Side-chain replacements in a minibinder against a cyanobacterial PAP/fibrillin protein

A surface made largely of leucine, isoleucine, proline and aromatic rings offers few side chains for hydrogen bonding, so a binder must match its shape while remaining folded and soluble. This site on a PAP/fibrillin family protein from Cyanophyceae poses that problem for a 63-residue, three-helix minibinder. All structures are computed, and each change is judged by how a prediction model rates the interface, not by measurement.

Target sequence: MREKARLLEAIAGQNRGLLSGEGDRAAIGEAIIRLEAENPTQRPTQRDDLLDGNWRLLYTTSQDLLNLGQFPLWTLGQIYQCVRTQTGRLYNVAEVSGLPYLEGVLSVRAKISPLSDERVSVKFDRRILALQRAIDYRNPEDFANKLEQENIGPAIDIPVDDNQLNWLDTTYLDEDLRIGRGSRGSIFVLTKN

Starting binder: MKDEIELYIALLEEVYEKDPDFREEIKKSLRIALRDLESESGNEEASEIYKKLKKLYKEFKRQ

A model of the two together, with the target as the first chain:
Amino acid sequence: MREKARLLEAIAGQNRGLLSGEGDRAAIGEAIIRLEAENPTQRPTQRDDLLDGNWRLLYTTSQDLLNLGQFPLWTLGQIYQCVRTQTGRLYNVAEVSGLPYLEGVLSVRAKISPLSDERVSVKFDRRILALQRAIDYRNPEDFANKLEQENIGPAIDIPVDDNQLNWLDTTYLDEDLRIGRGSRGSIFVLTKN
Amino acid sequence: MKDEIELYIALLEEVYEKDPDFREEIKKSLRIALRDLESESGNEEASEIYKKLKKLYKEFKRQ
Repeated sequence: MREKARLLEAIAGQNRGLLSGEGDRAAIGEAIIRLEAENPTQRPTQRDDLLDGNWRLLYTTSQDLLNLGQFPLWTLGQIYQCVRTQTGRLYNVAEVSGLPYLEGVLSVRAKISPLSDERVSVKFDRRILALQRAIDYRNPEDFANKLEQENIGPAIDIPVDDNQLNWLDTTYLDEDLRIGRGSRGSIFVLTKN
Repeated sequence: MKDEIELYIALLEEVYEKDPDFREEIKKSLRIALRDLESESGNEEASEIYKKLKKLYKEFKRQ
């Protein structure tokens, strides 16, 4: 697993991509390609046992996620993807800080459906904003469970009518690491939490 | 599209209304934020955020 260690070393100082220049992104991109060539999982959309769970974001080229850290009142913390294969749901969960006692959690829920051995469709349908302390936020798994039970407490919960079909390819998957490539060209590297 | 600060203000209003035990924490945090934002003179975005949070703080103080 030399290529896996090389990728993890390459992204360690990049703060999920917030500190990456074009040269860094190119080098990380090449390390990703090398690791993808060693993908041990041939039909990742059929591996619910590997996909299911809570994933922590290690690196992304998504500008939408990276721009959250530029907001003056907020400091972006950890970003998670909670995958619930039994219900076909995915929860993006972002922790934010900045104001004392008013730490926030942002989430976008999506419906996911397999399109091929490596590709799922992604349709976002809810956007949630809450104060961590007001909802007794403990971890992303518990938070996703509260969302599924519709028992989250005081929160902003806005339906999203996303008529665009997006997709996400899983291009690498093992027991604790996943690489995804989105329909808009973004790359995501995640570790199982 | 939507201003993220407006959604955050709406969240604070929602929590303030629904959770009376959290009201003092919200007001305390707003005081800290307003103090810190005053020190960021020359930042146009911080100035707009300051105005919105100060309005919200005054509303909460009246209650």

Binder helix 1 lies across the target strands bearing R127, L129, L131, I156 and I158. Helix 2 meets the target loop L99–L102, and helix 3 meets P72 and L73 in another loop. Each variant derives from the best design so far, called the parent sequence. Residues numbered up to 63 are the binder's, and all higher numbers refer to the target.

1. The first variant combines I5→W, E14→D, S29→Q and A33→V. In the parent sequence, I5 rests on target F71, E14 grazes P154–I156, S29 touches L102 and hydrogen-bonds to the P100 backbone, and A33 meets L99. The variant comes out far behind in the prediction. It has no reliable placement, so contacts cannot explain the result, although three enlarged side chains may crowd the interface.

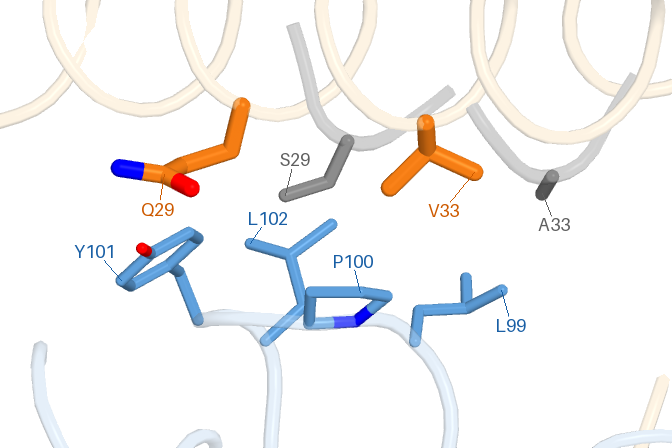
S29→Q and A33→V beside target L99–L102, with old side chains gray, new ones orange and target residues blue. Here and below, any dashes link polar atoms that lie close in one sampled model; only those that persist from model to model count as bonds in the text.

2. E4→L replaces a salt-bridge partner of target R127, while I26→L alters a marginal contact with L102. This is a better predicted binder, and both replacements are carried forward. L4 and Y8 now lie against target F71, and F22 reaches Y101, although several contacts with L102 lapse. L26 stays peripheral, so nonpolar packing by L4 is a plausible cause, but it is not tested alone.

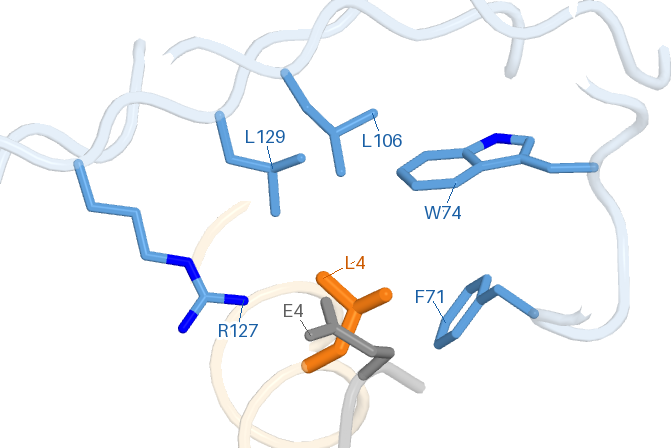
E4→L among target F71, W74, L106, R127 and L129.

3. Y8→F, A10→V, E25→L and A33→W come next. Y8 contacts target F71, L73 and W74, A10 brushes I156, E25 meets Y101, and A33 meets L73. Together they are expected to reduce affinity greatly. F8 keeps W74 but shifts toward L129 and L131, V10 and L25 keep their partners, and W33 spans F71, L73, L99 and L102. The tryptophan may wedge the surfaces apart, though any of the four could be responsible.

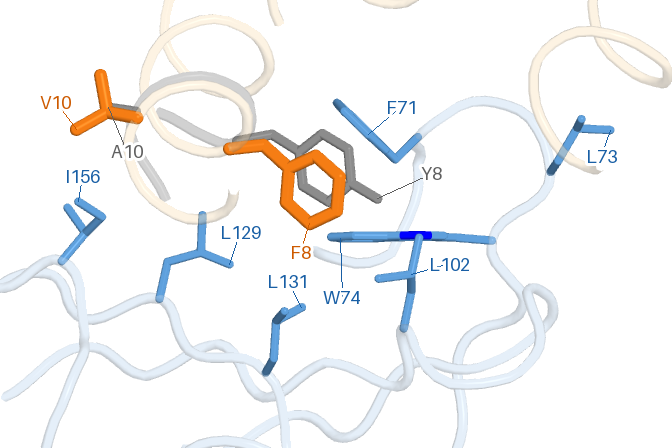
Y8→F and A10→V near target F71, W74, L129, L131 and I156.

4. L7→V shortens a helix 1 residue lying on target R127 and I158, and L53→S changes one in helix 3 that skims L73. By the model, this variant is much less likely to bind. V7 contacts L129 instead, S53 has no lasting partner, and Y8 loses F71. Valine's shorter reach and lower helix propensity may matter, as may weaker packing within the binder around serine.

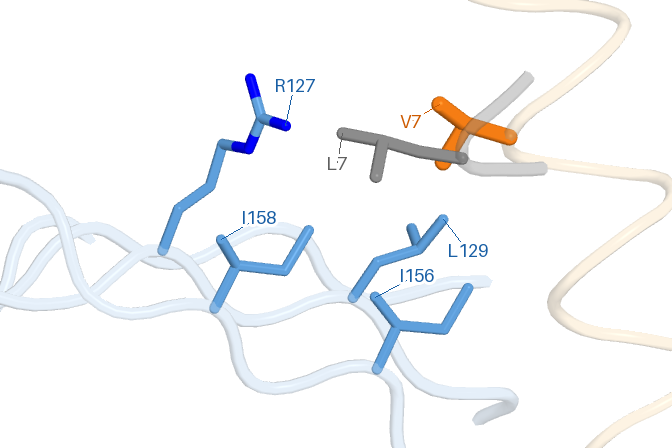
L7→V beside target R127, L129, I156 and I158.

5. D3→E lengthens an acidic side chain in helix 1 that only just reaches target R127. The variant comes out ahead in the prediction and becomes the parent sequence. E3 forms a salt bridge with R127, probably because the extra methylene brings the carboxylate within range. The arginine thus regains the kind of partner it lost at position 4.

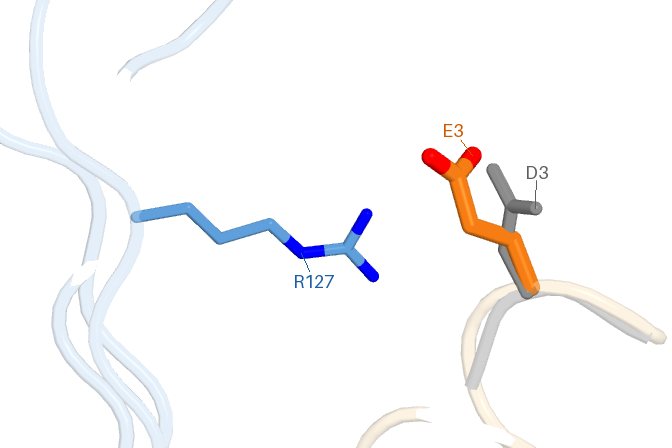
D3→E beside target R127.

6. E14→K reverses the charge of a helix 1 residue resting on target P154. Predicted binding is essentially unchanged, and the parent sequence stands. K14 donates a hydrogen bond to the A155 backbone, a gain perhaps offset by the cost of displacing water and ordering a flexible side chain.

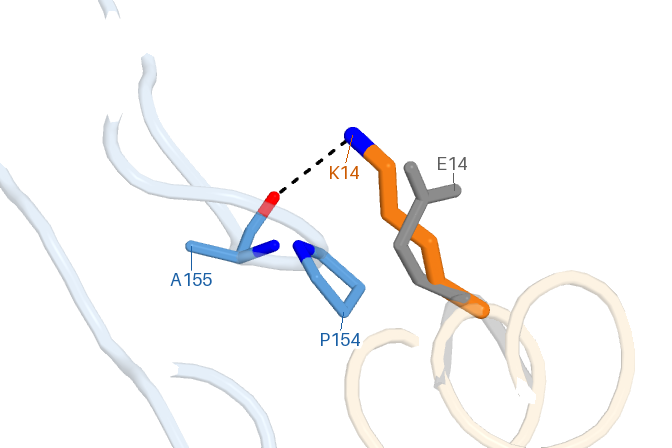
E14→K beside target P154 and A155.

7. K18→E makes the opposite reversal at the end of helix 1, where lysine lightly touches target P154. The result is a much poorer predicted binder. E18 settles against P154, while F22 loses A134. These small shifts hardly explain the drop, though negative charge is generally unfavorable at a helix's C-terminal end and could repel the binder's own E14 and D19.

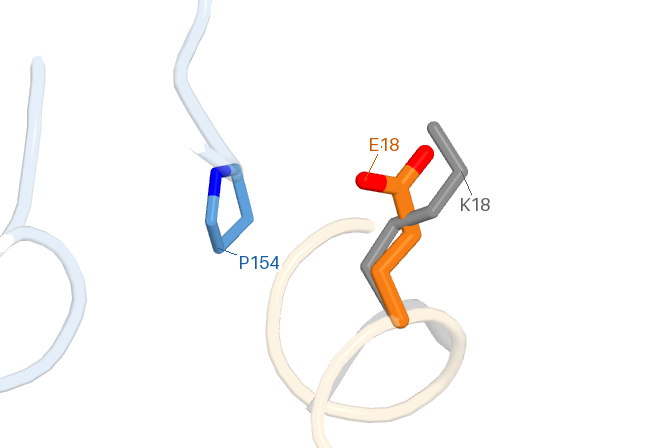
K18→E beside target P154.

8. Y8→K removes a ring lying against target F71 and W74, and L53→Q alters the faint contact with L73. The pair falls far behind in the prediction. K8 touches the same aromatic residues, while Q53 makes no persistent contact. Burying a charge among these rings is probably costly, but the loss of L53, shared with variant 4, could also contribute.

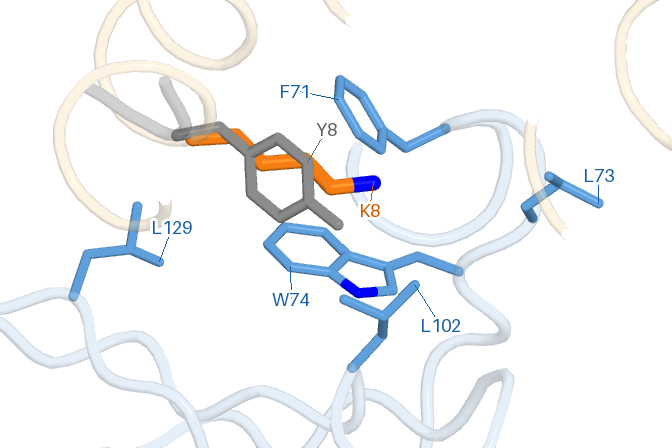
Y8→K among target F71, L73, W74, L102 and L129.

9. E3→L puts a nonpolar side chain in place of the glutamate paired with target R127. A large reduction in affinity is expected. Leucine merely grazes the arginine and cannot form the salt bridge. Together with variant 5, this suggests that position 3 needs both negative charge and sufficient reach.

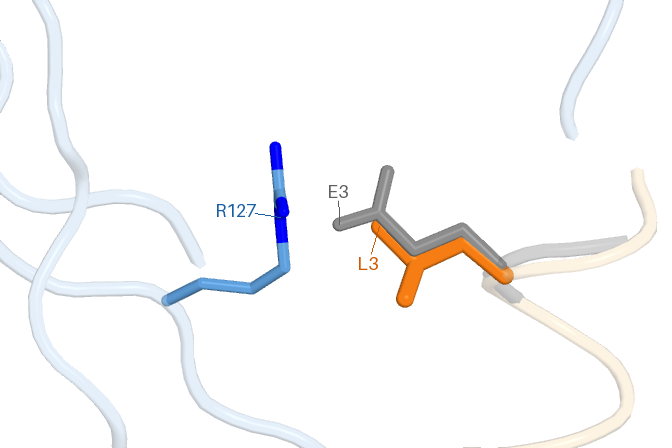
E3→L beside target R127.

10. E14→W introduces a large ring where glutamate meets target P154. The model finds binding much less likely. W14 still touches P154, but Y8 loses F71, F22 loses Y101, and I32 moves from L99 to P100. Since flexible lysine is tolerated here, rigid bulk may disturb how the whole binder sits.

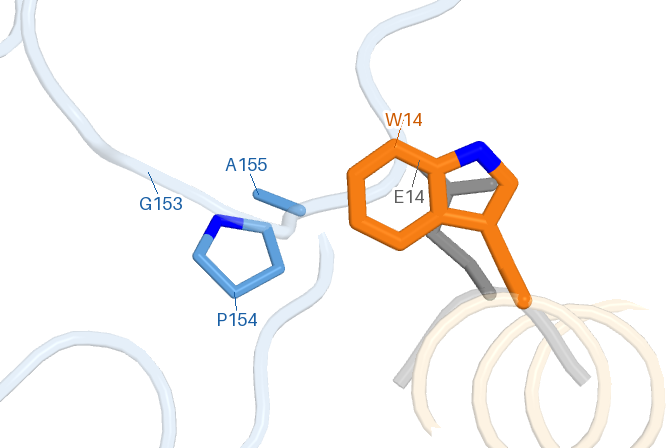
E14→W beside target G153, P154 and A155.

11. This variant carries L11→E, V15→E, E25→K and S29→G. L11 nestles among target L129–L131, A155 and I156, V15 meets L131 and A134, E25 lies on Y101, and S29 bonds to the P100 backbone. It is a far poorer predicted binder, and the model cannot settle on a bound arrangement. Carboxylates facing a hydrophobic patch are a likely cause, although glycine also removes the serine hydroxyl and may loosen helix 2.

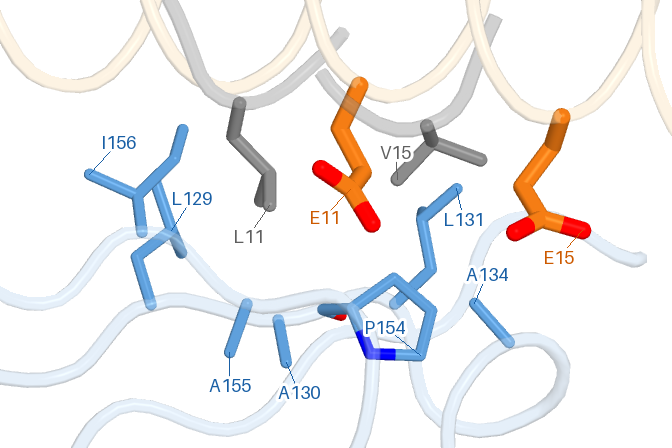
L11→E and V15→E facing target L129–L131, A134 and P154–I156.

12. E14→Y, V15→W, E25→Q and A33→T alter residues touching, respectively, target P154, the L131 and A134 pair, Y101, and L73. The prediction puts this combination far behind, with no dependable docking geometry. Tyrosine may repeat the difficulty of W14, and tryptophan may not fit valine's space, but the effects cannot be separated.

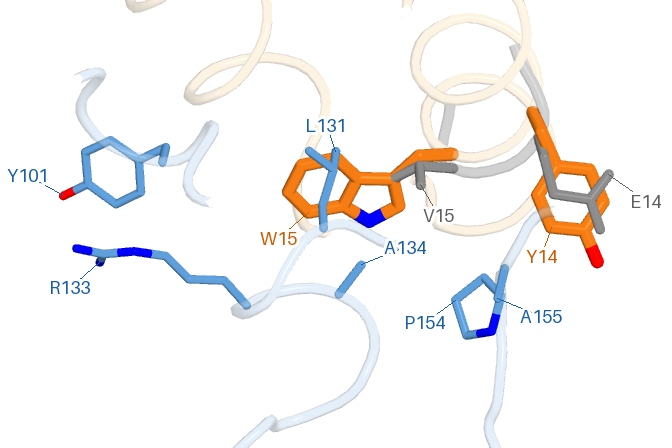
V15→W and E14→Y near target Y101, L131, R133, A134 and P154.

13. E14→F and V15→I revisit the contacts with target P154, L131 and A134, joined by L30→H, where leucine meets L102, and D36→E, at the fringe of L99. Binding becomes much less likely, by the model, and no credible complex emerges. Another ring at position 14 and a polar group facing L102 are both possible causes.

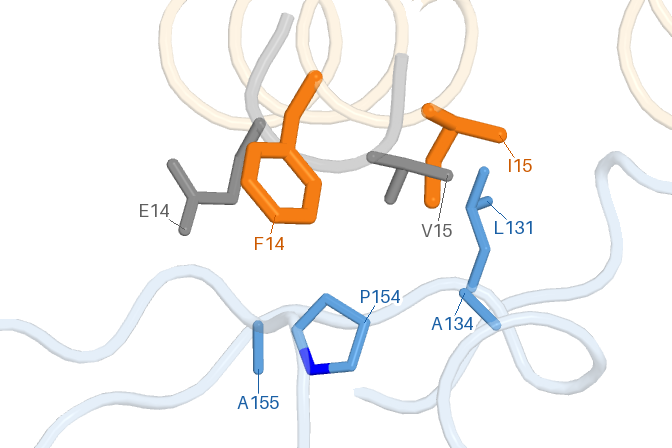
V15→I and E14→F near target L131, A134, P154 and A155.

14. L7→M, E14→K, D19→K and E45→A are made together. L7 lies on target R127 and I158, E14 on P154 and E45 on P72, while the loop residue D19 brushes A134. The set is expected to enhance affinity, and all four enter the parent sequence. M7 adds L129 and I156 to leucine's contacts, K14 bonds to the A155 backbone, K19 rests on A134 and P154, and A45 keeps P72. Because K14 alone is neutral, the gain probably involves the others, perhaps through methionine's flexible reach or reduced negative charge near the end of helix 1.

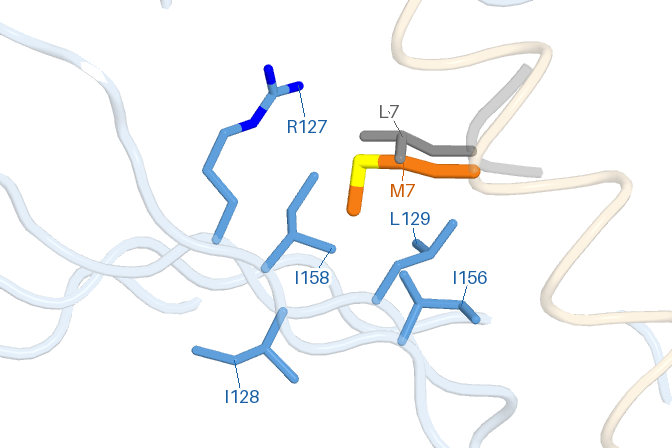
L7→M among target R127–L129, I156 and I158.

15. L11→V shrinks the residue set among target L129–L131, A155 and I156, and F22→M replaces a helix 2 ring touching Y101, R133 and A134. The variant comes out about level in the prediction and is not retained. V11 loses only A155, and M22 keeps the ring's partners, suggesting that other nonpolar shapes can serve at these positions.

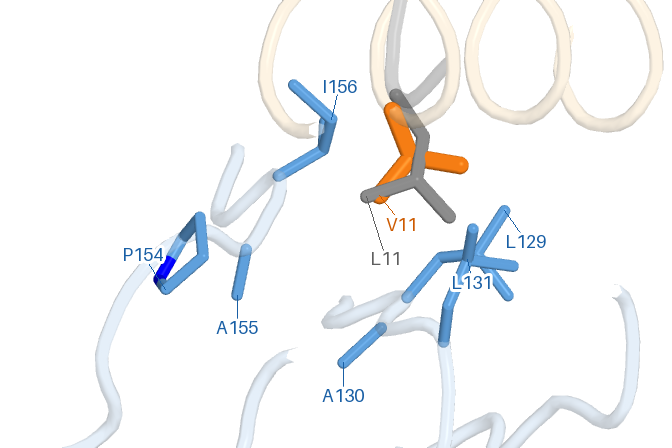
L11→V facing target L129–L131 and P154–I156.

16. E25→Y places an aromatic ring where glutamate in helix 2 lies against target Y101. Expected affinity is much the same, so the parent sequence is kept. Y25 also contacts Y101 and finds no further partner, which may explain why the ring adds little.

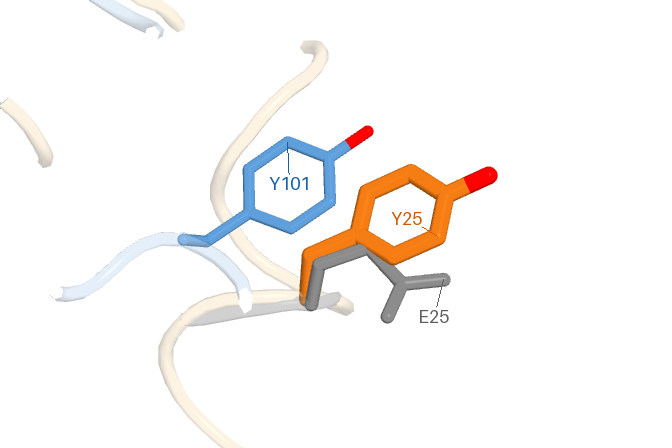
E25→Y beside target Y101.

The best design overall is variant 14, a far better predicted binder than the start, with a confidently modelled interface. It carries D3→E, E4→L, L7→M, E14→K, D19→K, I26→L and E45→A.

Final binder: MKELIEMYIALLEKVYEKKPDFREELKKSLRIALRDLESESGNEAASEIYKKLKKLYKEFKRQ

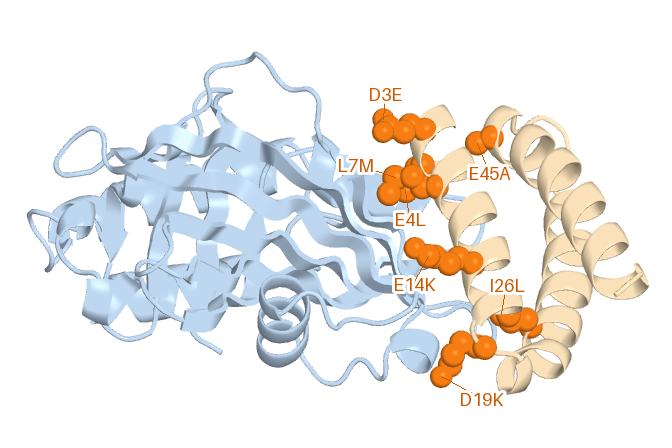
The final complex, with the target pale blue, the binder pale orange and side chains that differ from the start as orange spheres.

The predictions favor a hydrophobic face on helix 1 with a well-placed charge at its edge. Glutamate at position 3, paired with target R127, has the most direct support. L4 and Y8 cover target F71 and W74, while M7, L11 and V15 cover the strand surface around L129, L131 and I156, although the evidence for these comes from combined replacements. In helix 2, the favored design keeps a nonpolar residue at 22, serine at 29 for the target's P100 backbone, and small alanine at 33. Position 14 accepts glutamate or lysine, and position 25 glutamate or tyrosine.

Single replacements argue against leucine at 3, tryptophan at 14 and glutamate at 18. Less directly, the predictions also disfavor charges at 8, 11 and 15, extra bulk at 15, 29 and 33, and polar residues in place of the binder's L30 or L53.